Minibinder against a tetratricopeptide repeat protein from Trueperaceae

An exposed methionine is the landmark of this site, and both target-facing helices of the binder reach it. The target is a tetratricopeptide repeat protein from Trueperaceae, possibly one domain of it; the binder is a 66-residue minibinder. The structures and the outcomes on this page are all computed, and no measured affinity supports them.

Target sequence: MQELLYEAARHYKRGKALFERGDLRGALLAYSEALRDLHAVEPQRMRDVLLAQVYLSRYQVAIKVEPKTAGSDLRQGYAYARTTKEPMLRELAEQLWEALHRQVAGKTR

Starting design: LDEFFRIFDIALDVFIEMEDERLRRRARRGGGEDEEEDERESRRAQQTFLNLLRALSESYFRARNQ

The two are predicted to dock like this:
């Protein structure tokens, strides 16, 4: 299914555009479609790179809408980013990981 | 930061454009007659994405470290 990778890339672009317009739920849905397509792709380097990027992107939206579930997306994106050995993705994942831990450390109940 | 998203978007746009062109050509032919060539072109688009992502990322880090 060669078109799944292409479809996932299209869904990611749509999700990013929606996020930039402030449509947070639309962005979550589009990113979720991208992830569904990507998980159906046979394992390969580009698929894993996209998985990392889409999970990290969905995390950035999820912390605003469904914060209780957002941590899973960060962990998944972080794991894929480290295994792809792409410096850009690792840097993004590290920054988001640090931002999450800074926010958690600042919370008191 | 935002530069990471921009570099990723550039590389992904190239992939999408290459795949768009491939799919238009396939649709014009009426379907899967050259399935092997379609697969080769798709893998080439994927490799182009990975090559661009790496090259742009390396260029960015080199400039930042000057």

The methionine is target Met88. In the starting design it is touched by binder Phe4 and Ile7 on helix 1 and by Ser57, Tyr60 and Phe61 on helix 2. Beside it runs a greasy strip of target Leu5, Tyr6, Ala9, Tyr12, Met46, Val49 and Leu50, covered mainly by binder Phe8, Leu12, Phe15, Phe49 and Leu50. Charges frame the strip: binder Asp9 and Asp13 pair with target Lys16 and Lys13, while binder Arg26 and Arg54 pair with target Glu3 and Glu86. Below, "the parent" is the running best, at first the starting design.

Mutant 1 carries L1Y, in the loop before helix 1, and F61L, on helix 2. This variant is predicted to associate with the target about as readily as the parent, which stays. Leu1 only grazes target Gln95, whereas Tyr1 rests on target Leu92. Phe61 covers target Pro87, Met88 and Glu91; the smaller Leu61 keeps the first two and loses Glu91. The gain and the loss may offset each other.

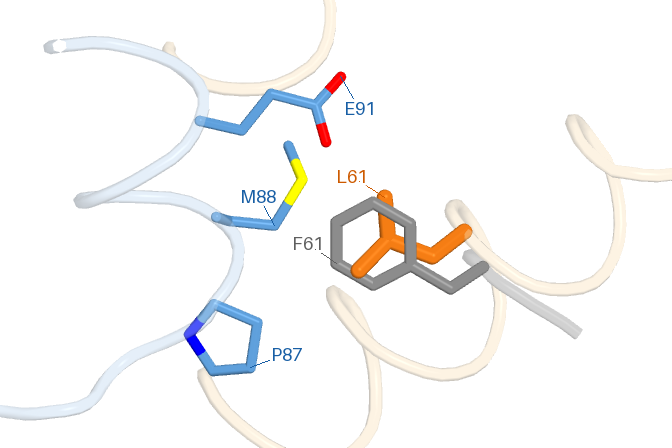
Close-up of F61L near target Pro87, Met88 and Glu91, with the old side chain gray, the new one orange and the target's residues blue. Dashes in these pictures mark polar contacts in a single prediction; a bond that most other predictions lack is treated as absent in the text.

Mutant 2 carries R26V, late in helix 1. Put simply, the substitution is predicted to let the binder stick to the target about as before, and the parent stays. Arg26 forms a salt bridge with target Glu3; uncharged Val26 has no steady contact. This charge pair probably adds little by itself.

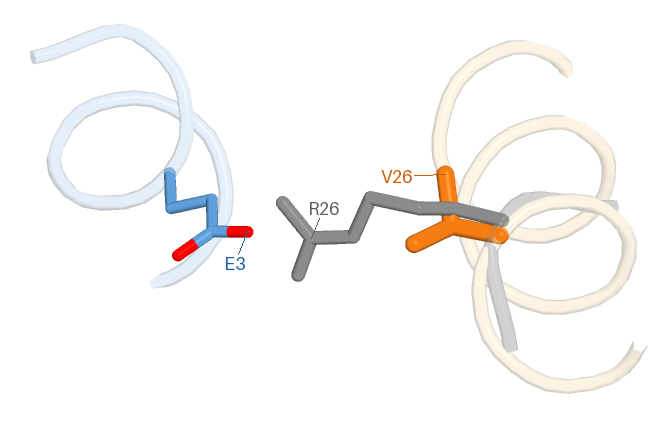
Close-up of R26V beside target Glu3.

Mutant 3 carries L50W and R64K, both on helix 2. Swapping them in is predicted to leave a weaker binder, so the parent stays. Trp50 keeps Leu50's contacts with target Arg45 and Met46 and adds Val49 and Glu86. Lys64 gains a salt bridge with target Glu91, which Arg64 only approaches. Yet binder Phe15 loses target Ala9, and binder Gln46 loses its hydrogen bond to target Gln44. The bulk of Trp50 may disturb its neighbors, but the pair is not separated.

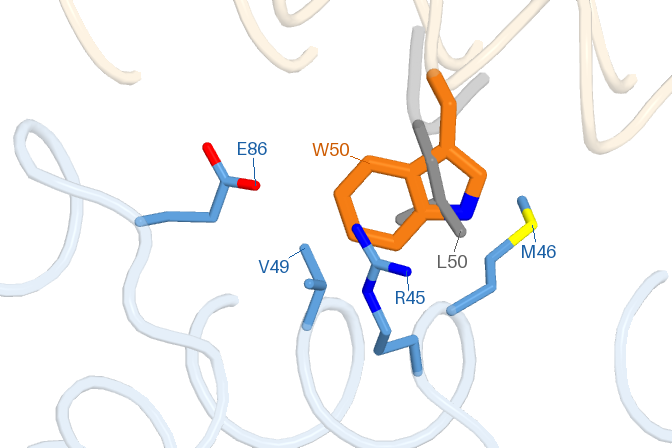
Close-up of L50W with target Arg45, Met46, Val49 and Glu86.

Mutant 4 carries E35P, near the start of helix 2. Target binding is predicted to be roughly preserved, and the parent stays. Neither Glu35 nor Pro35 has a steady target contact, which probably explains the small effect. Elsewhere, the side chain of binder Arg54 gains a hydrogen bond to the backbone of target Lys85.

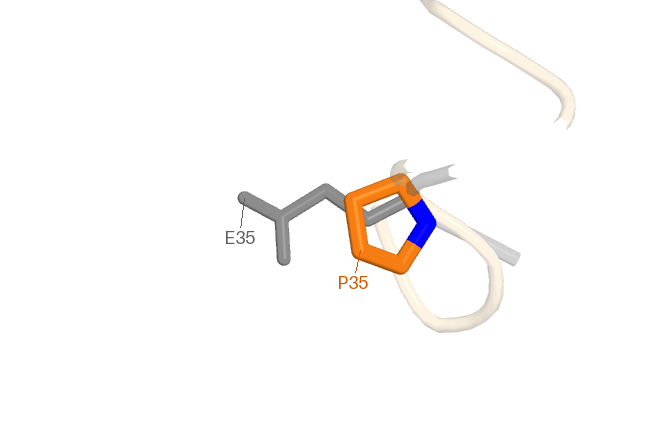
Close-up of E35P, with no target residue close enough to be drawn.

Mutant 5 carries F4Q and F5N, neighbors early in helix 1. With both applied, contact with the target should strengthen, according to the prediction, and this mutant becomes the parent. Phe4 lies on target Met88, Glu91 and Leu92; Gln4 keeps Met88 and Glu91 and adds a hydrogen bond to target Gln95. Phe5 covers target Lys16, Gln53, Gln60 and Leu92, while Asn5 keeps only Gln53, now through a hydrogen bond. Binder Phe8 also gains target Val49 and Leu89. Polar side chains probably suit this glutamine-rich edge, though the two shares are unknown.

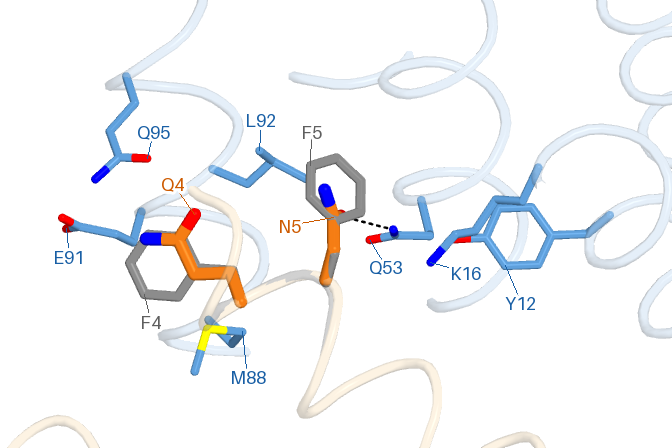
Close-up of F4Q and F5N among target Tyr12, Lys16, Gln53, Met88, Glu91, Leu92 and Gln95.

Mutant 6 carries F8N and L12E, in the middle of helix 1's target-facing side. This variant is predicted to associate far less readily than the parent, which stays. In the parent, Phe8 touches target Tyr12, Val49, Leu50, Gln53 and Leu89, and Leu12 touches target Ala9, Tyr12 and Lys13. The model gives no trustworthy placement for the mutant, so its contacts cannot be read. Polar Asn and charged Glu are probably poor replacements on such a greasy surface.

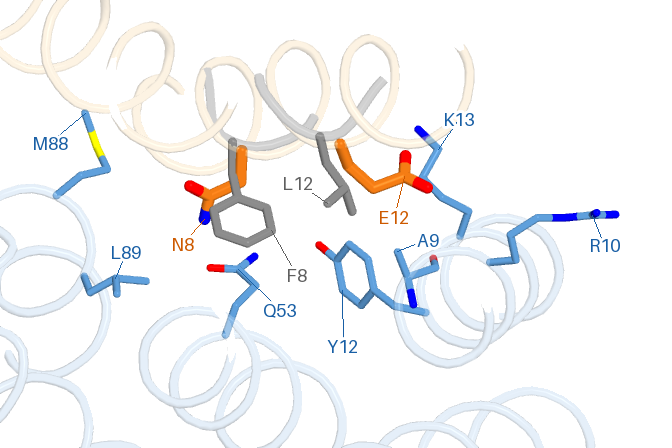
Close-up of F8N and L12E, laid onto the earlier design's pose, near target Ala9, Arg10, Tyr12, Lys13, Gln53, Met88 and Leu89.

Mutant 7 carries Q4V, on helix 1, and R64Y, near the end of helix 2. Put simply, the pair is predicted to make the binder stick less tightly, and the parent stays. Gln4 contacts target Met88 and Glu91 and hydrogen-bonds to target Gln95; Val4 keeps only Met88. Arg64 has a salt bridge with target Glu91, and Tyr64 has no steady contact. Binder Phe8 also loses target Val49 and Leu89. Likely neither new side chain can replace the polar link it removes.

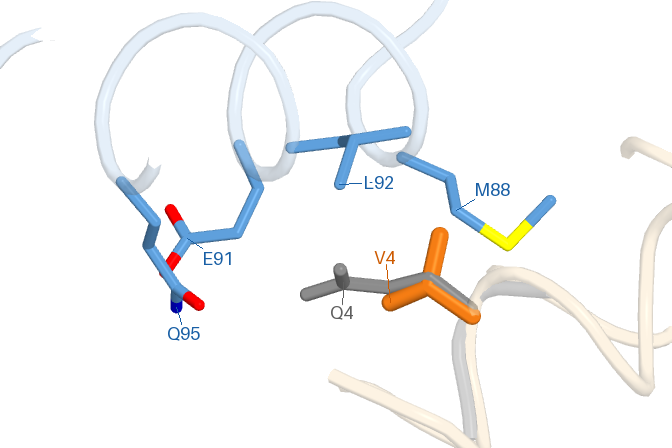
Close-up of Q4V with target Met88, Glu91, Leu92 and Gln95.

Mutant 8 carries L1P, in the loop at the start of the chain. Swapping it in is predicted to leave a stronger binder, which becomes the parent and retains F4Q and F5N. Leu1 and Pro1 both rest on target Leu92. The only listed gain is distant: binder Tyr60 now hydrogen-bonds to target Glu91. The contacts hardly explain the improvement.

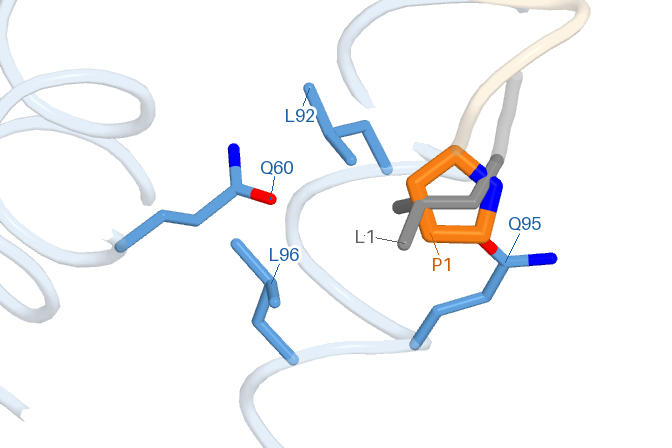
Close-up of L1P near target Gln60, Leu92, Gln95 and Leu96.

Mutant 9 carries F49W and F61V, both on helix 2. Target binding is predicted to be greatly diminished, and the parent stays. Phe49 covers target Met46, Val49 and Leu50; Trp49 loses Leu50. Phe61 covers target Pro87, Met88 and Glu91, and Val61 holds none of them steadily, probably because it is too small. Binder Gln46 also loses its hydrogen bond to target Gln44, and binder Leu53 loses target Glu86. How the damage divides is unknown.

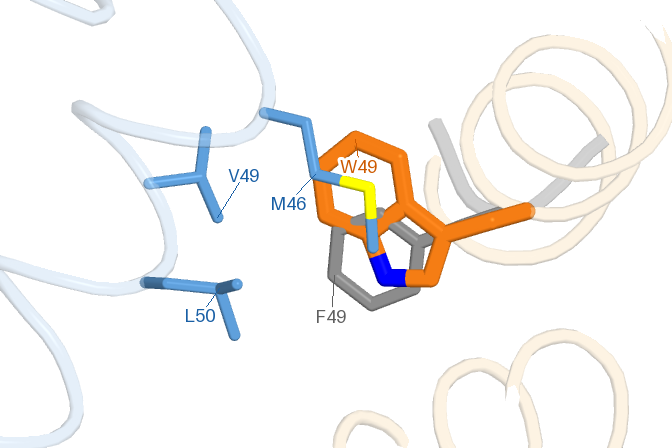
Close-up of F49W with target Met46, Val49 and Leu50.

Mutant 10 carries M18A and R26K, both on helix 1. With these applied, contact with the target should persist nearly unchanged, by the prediction, and the parent stays. Residue 18 has no steady target contact before or after. Lys26 keeps Arg26's salt bridge with target Glu3, as expected from its equal charge. Binder Tyr60 loses its hydrogen bond to target Glu91 without visible cost.

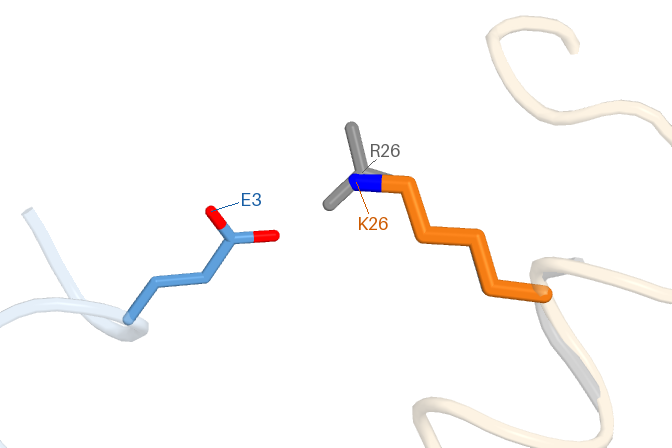
Close-up of R26K beside target Glu3.

Mutant 11 carries F15V, on helix 1, and F49V, on helix 2. This variant is predicted to associate far less readily than the parent, which stays. Phe15 fills the space among target Leu5, Tyr6, Ala9 and Met46, whereas Val15 just brushes Met1 and Met46. Val49 keeps target Met46 but loses Val49 and Leu50. Valine is probably too small to cover this surface, though the two losses are not separated.

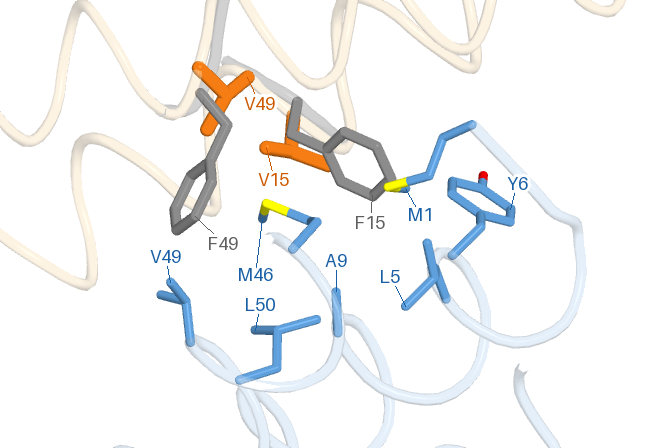
Close-up of F15V and F49V around target Met1, Leu5, Tyr6, Ala9, Met46, Val49 and Leu50.

Mutant 12 carries I7F, on helix 1, and S57Y, on helix 2. Put simply, the pair is predicted to make the binder stick less tightly, and the parent stays. Ile7 sits on target Met88, which Phe7 scarcely reaches. Tyr57 keeps Ser57's contact with Met88 and adds target Pro87 and a hydrogen bond to Glu91. Meanwhile binder Phe8 and Leu53 gain Met88 but give up target Val49 and Glu86, and Tyr60 loses its hydrogen bond to Glu91. Two larger side chains may crowd Met88.

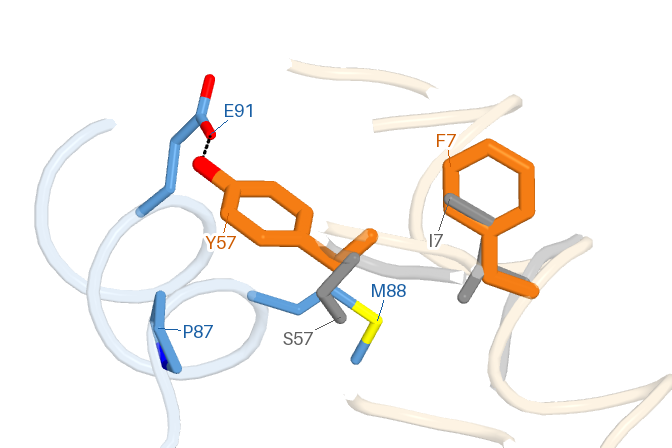
Close-up of S57Y and I7F near target Pro87, Met88 and Glu91.

Mutant 13 carries Q46I, on helix 2. Swapping it in is predicted to leave a roughly equal binder, and the parent stays. Gln46 touches target Leu5 and Met46 and hydrogen-bonds to target Gln44. Ile46 keeps both nonpolar neighbors and loses the hydrogen bond. Its greasy contact probably makes up for that loss.

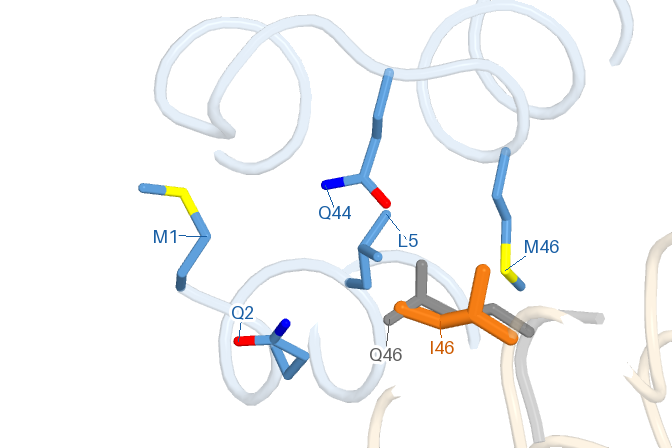
Close-up of Q46I with target Met1, Gln2, Leu5, Gln44 and Met46.

Mutant 14 carries S57W, on helix 2. Target binding is predicted to be about preserved, and the parent stays. Ser57 touches only target Met88; Trp57 covers Pro87, Met88 and Glu91. However, binder Phe61 loses Pro87 and Met88, and Tyr60 loses its hydrogen bond to Glu91. The large ring seems to take over surface that its neighbors already cover.

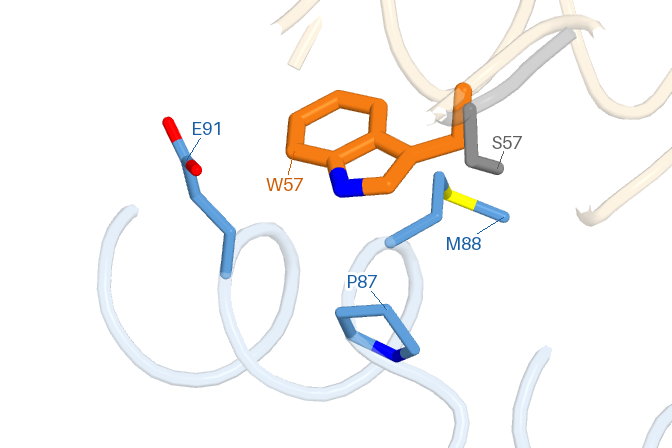
Close-up of S57W with target Pro87, Met88 and Glu91.

Mutant 15 carries D13R and F15L, both on helix 1. With these applied, contact with the target should weaken greatly, by the prediction, and the parent stays. Asp13 has a salt bridge with target Lys13; Arg13 has no steady contact. Phe15 loses its whole set of target neighbors when it becomes Leu15. The pose itself shifts, and binder Leu12 loses target Ala9 and Lys13. Positive Arg13 probably repels Lys13, but its share of the damage is unknown.

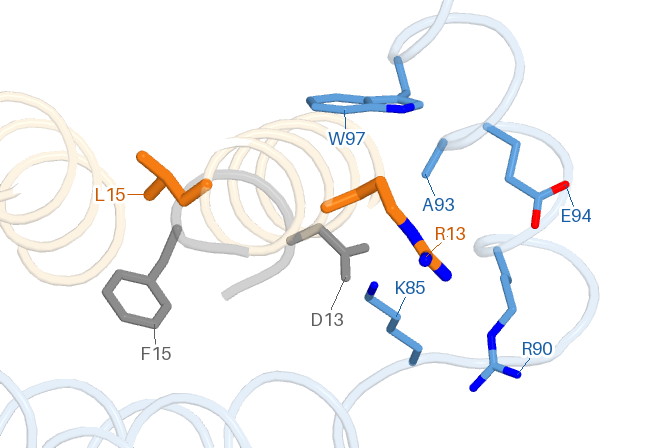
Close-up of F15L and D13R, the old binder laid onto the new pose, with target Lys85, Arg90, Ala93, Glu94 and Trp97.

Mutant 16 carries P1V and E33V, both in loops. This variant is predicted to associate about as readily as the parent, which stays. Val1 keeps Pro1's contact with target Leu92, and its backbone adds a hydrogen bond to target Gln95. Residue 33 has no steady target contact either way. The extra bond probably contributes little.

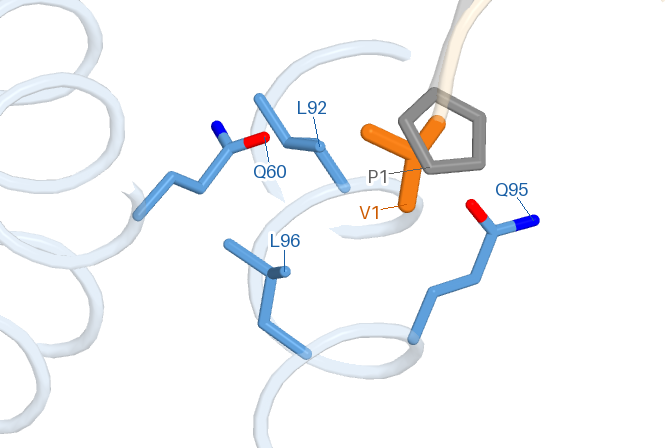
Close-up of P1V near target Gln60, Leu92, Gln95 and Leu96.

Mutant 17 carries S42K and L53Y, both on helix 2. Put simply, the pair is predicted to make the binder stick more tightly, and both substitutions enter the new parent. Ser42 has no steady contact, and Lys42 comes only marginally near target Glu3. Leu53 touches target Glu86 alone; Tyr53 keeps it and adds Val49, Met88 and Leu89. The larger aromatic ring probably covers more greasy surface, although a share from Lys42 cannot be excluded.

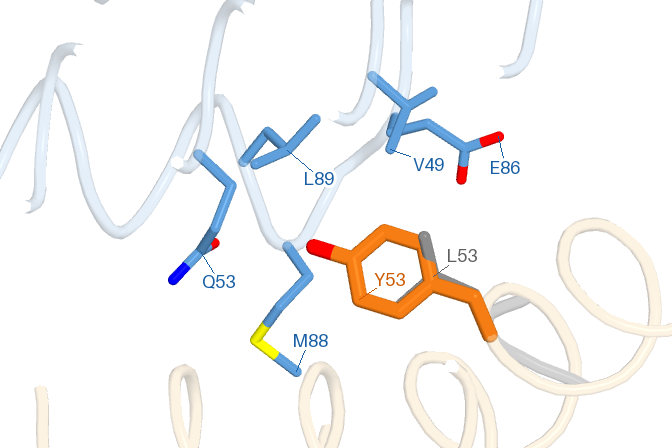
Close-up of L53Y with target Val49, Gln53, Glu86, Met88 and Leu89.

Mutant 18 carries Q46L and R64Y, both on helix 2. Swapping them in is predicted to leave a weaker binder, and the parent stays. Leu46 keeps target Met46 but loses Leu5 and the hydrogen bond to Gln44. Tyr64 loses Arg64's salt bridge with target Glu91, probably because it carries no charge. Binder Phe15 also trades target Ala9 for Gln2, and binder Arg22 loses its salt bridge with Glu3.

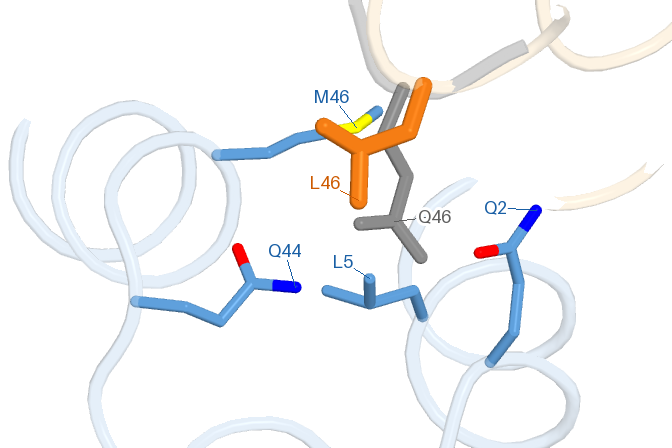
Close-up of Q46L with target Gln2, Leu5, Gln44 and Met46.

Mutant 19 carries R54H and R64K, both on helix 2. Target binding is predicted to be about preserved, and the parent stays. Arg54 has a salt bridge with target Glu86 despite nearby, like-charged Arg45; His54 keeps Glu86 through a hydrogen bond. Lys64 keeps the salt bridge with target Glu91. Both glutamates retain a polar partner, which probably explains the small effect.

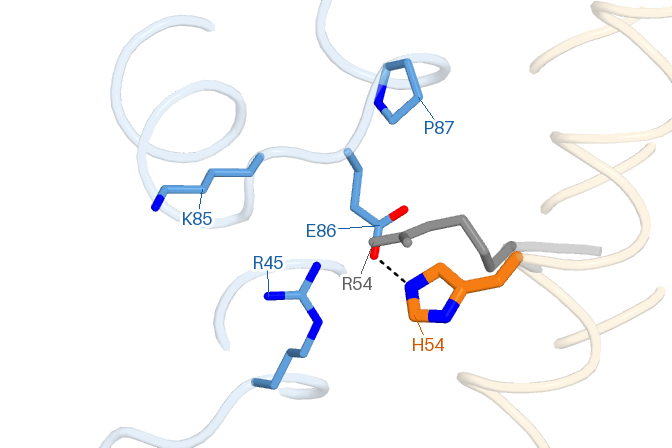
Close-up of R54H with target Arg45, Lys85, Glu86 and Pro87.

The best design is therefore the parent from mutant 17, which differs from the start by L1P, F4Q, F5N, S42K and L53Y. It is predicted to bind far better than the starting design, with a confidently modelled interface.

Final design: PDEQNRIFDIALDVFIEMEDERLRRRARRGGGEDEEEDEREKRRAQQTFLNLYRALSESYFRARNQ

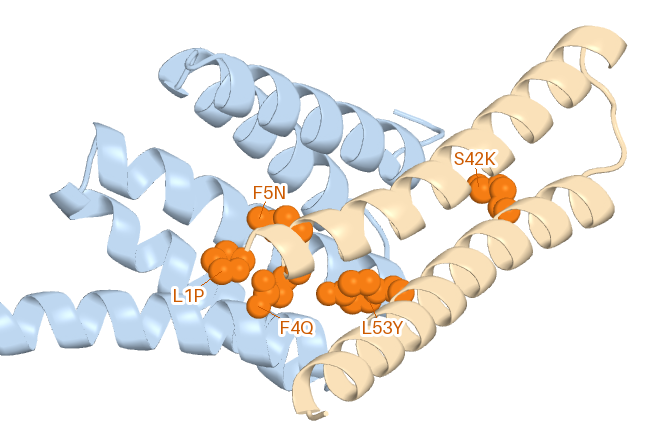
The whole final complex, with the target pale blue, the binder pale orange and the side chains that differ from the start as orange spheres.

For this target, the predictions favor large nonpolar side chains at the center. Phe8, Leu12, Phe15 and Phe49 cover the strip from target Leu5 to Leu50, and every mutant that alters them is predicted to fall far behind, though always with a second substitution present. Around target Met88, Phe61 tolerates leucine but not, it seems, valine, and Tyr53 looks favorable. More bulk at position 57 brings no predicted gain.

The rim favors polar or charged side chains: Gln4 and Asn5 near target Gln95 and Gln53, Asp13 opposite Lys13, and Arg or Lys at 64 opposite Glu91. Tyrosine at 64 appears in two weaker mutants, each time with another change. Position 26 tolerates even the loss of its charge, and position 46 accepts isoleucine. What to avoid is polar or undersized side chains in the greasy center, and positive charge facing target Lys13.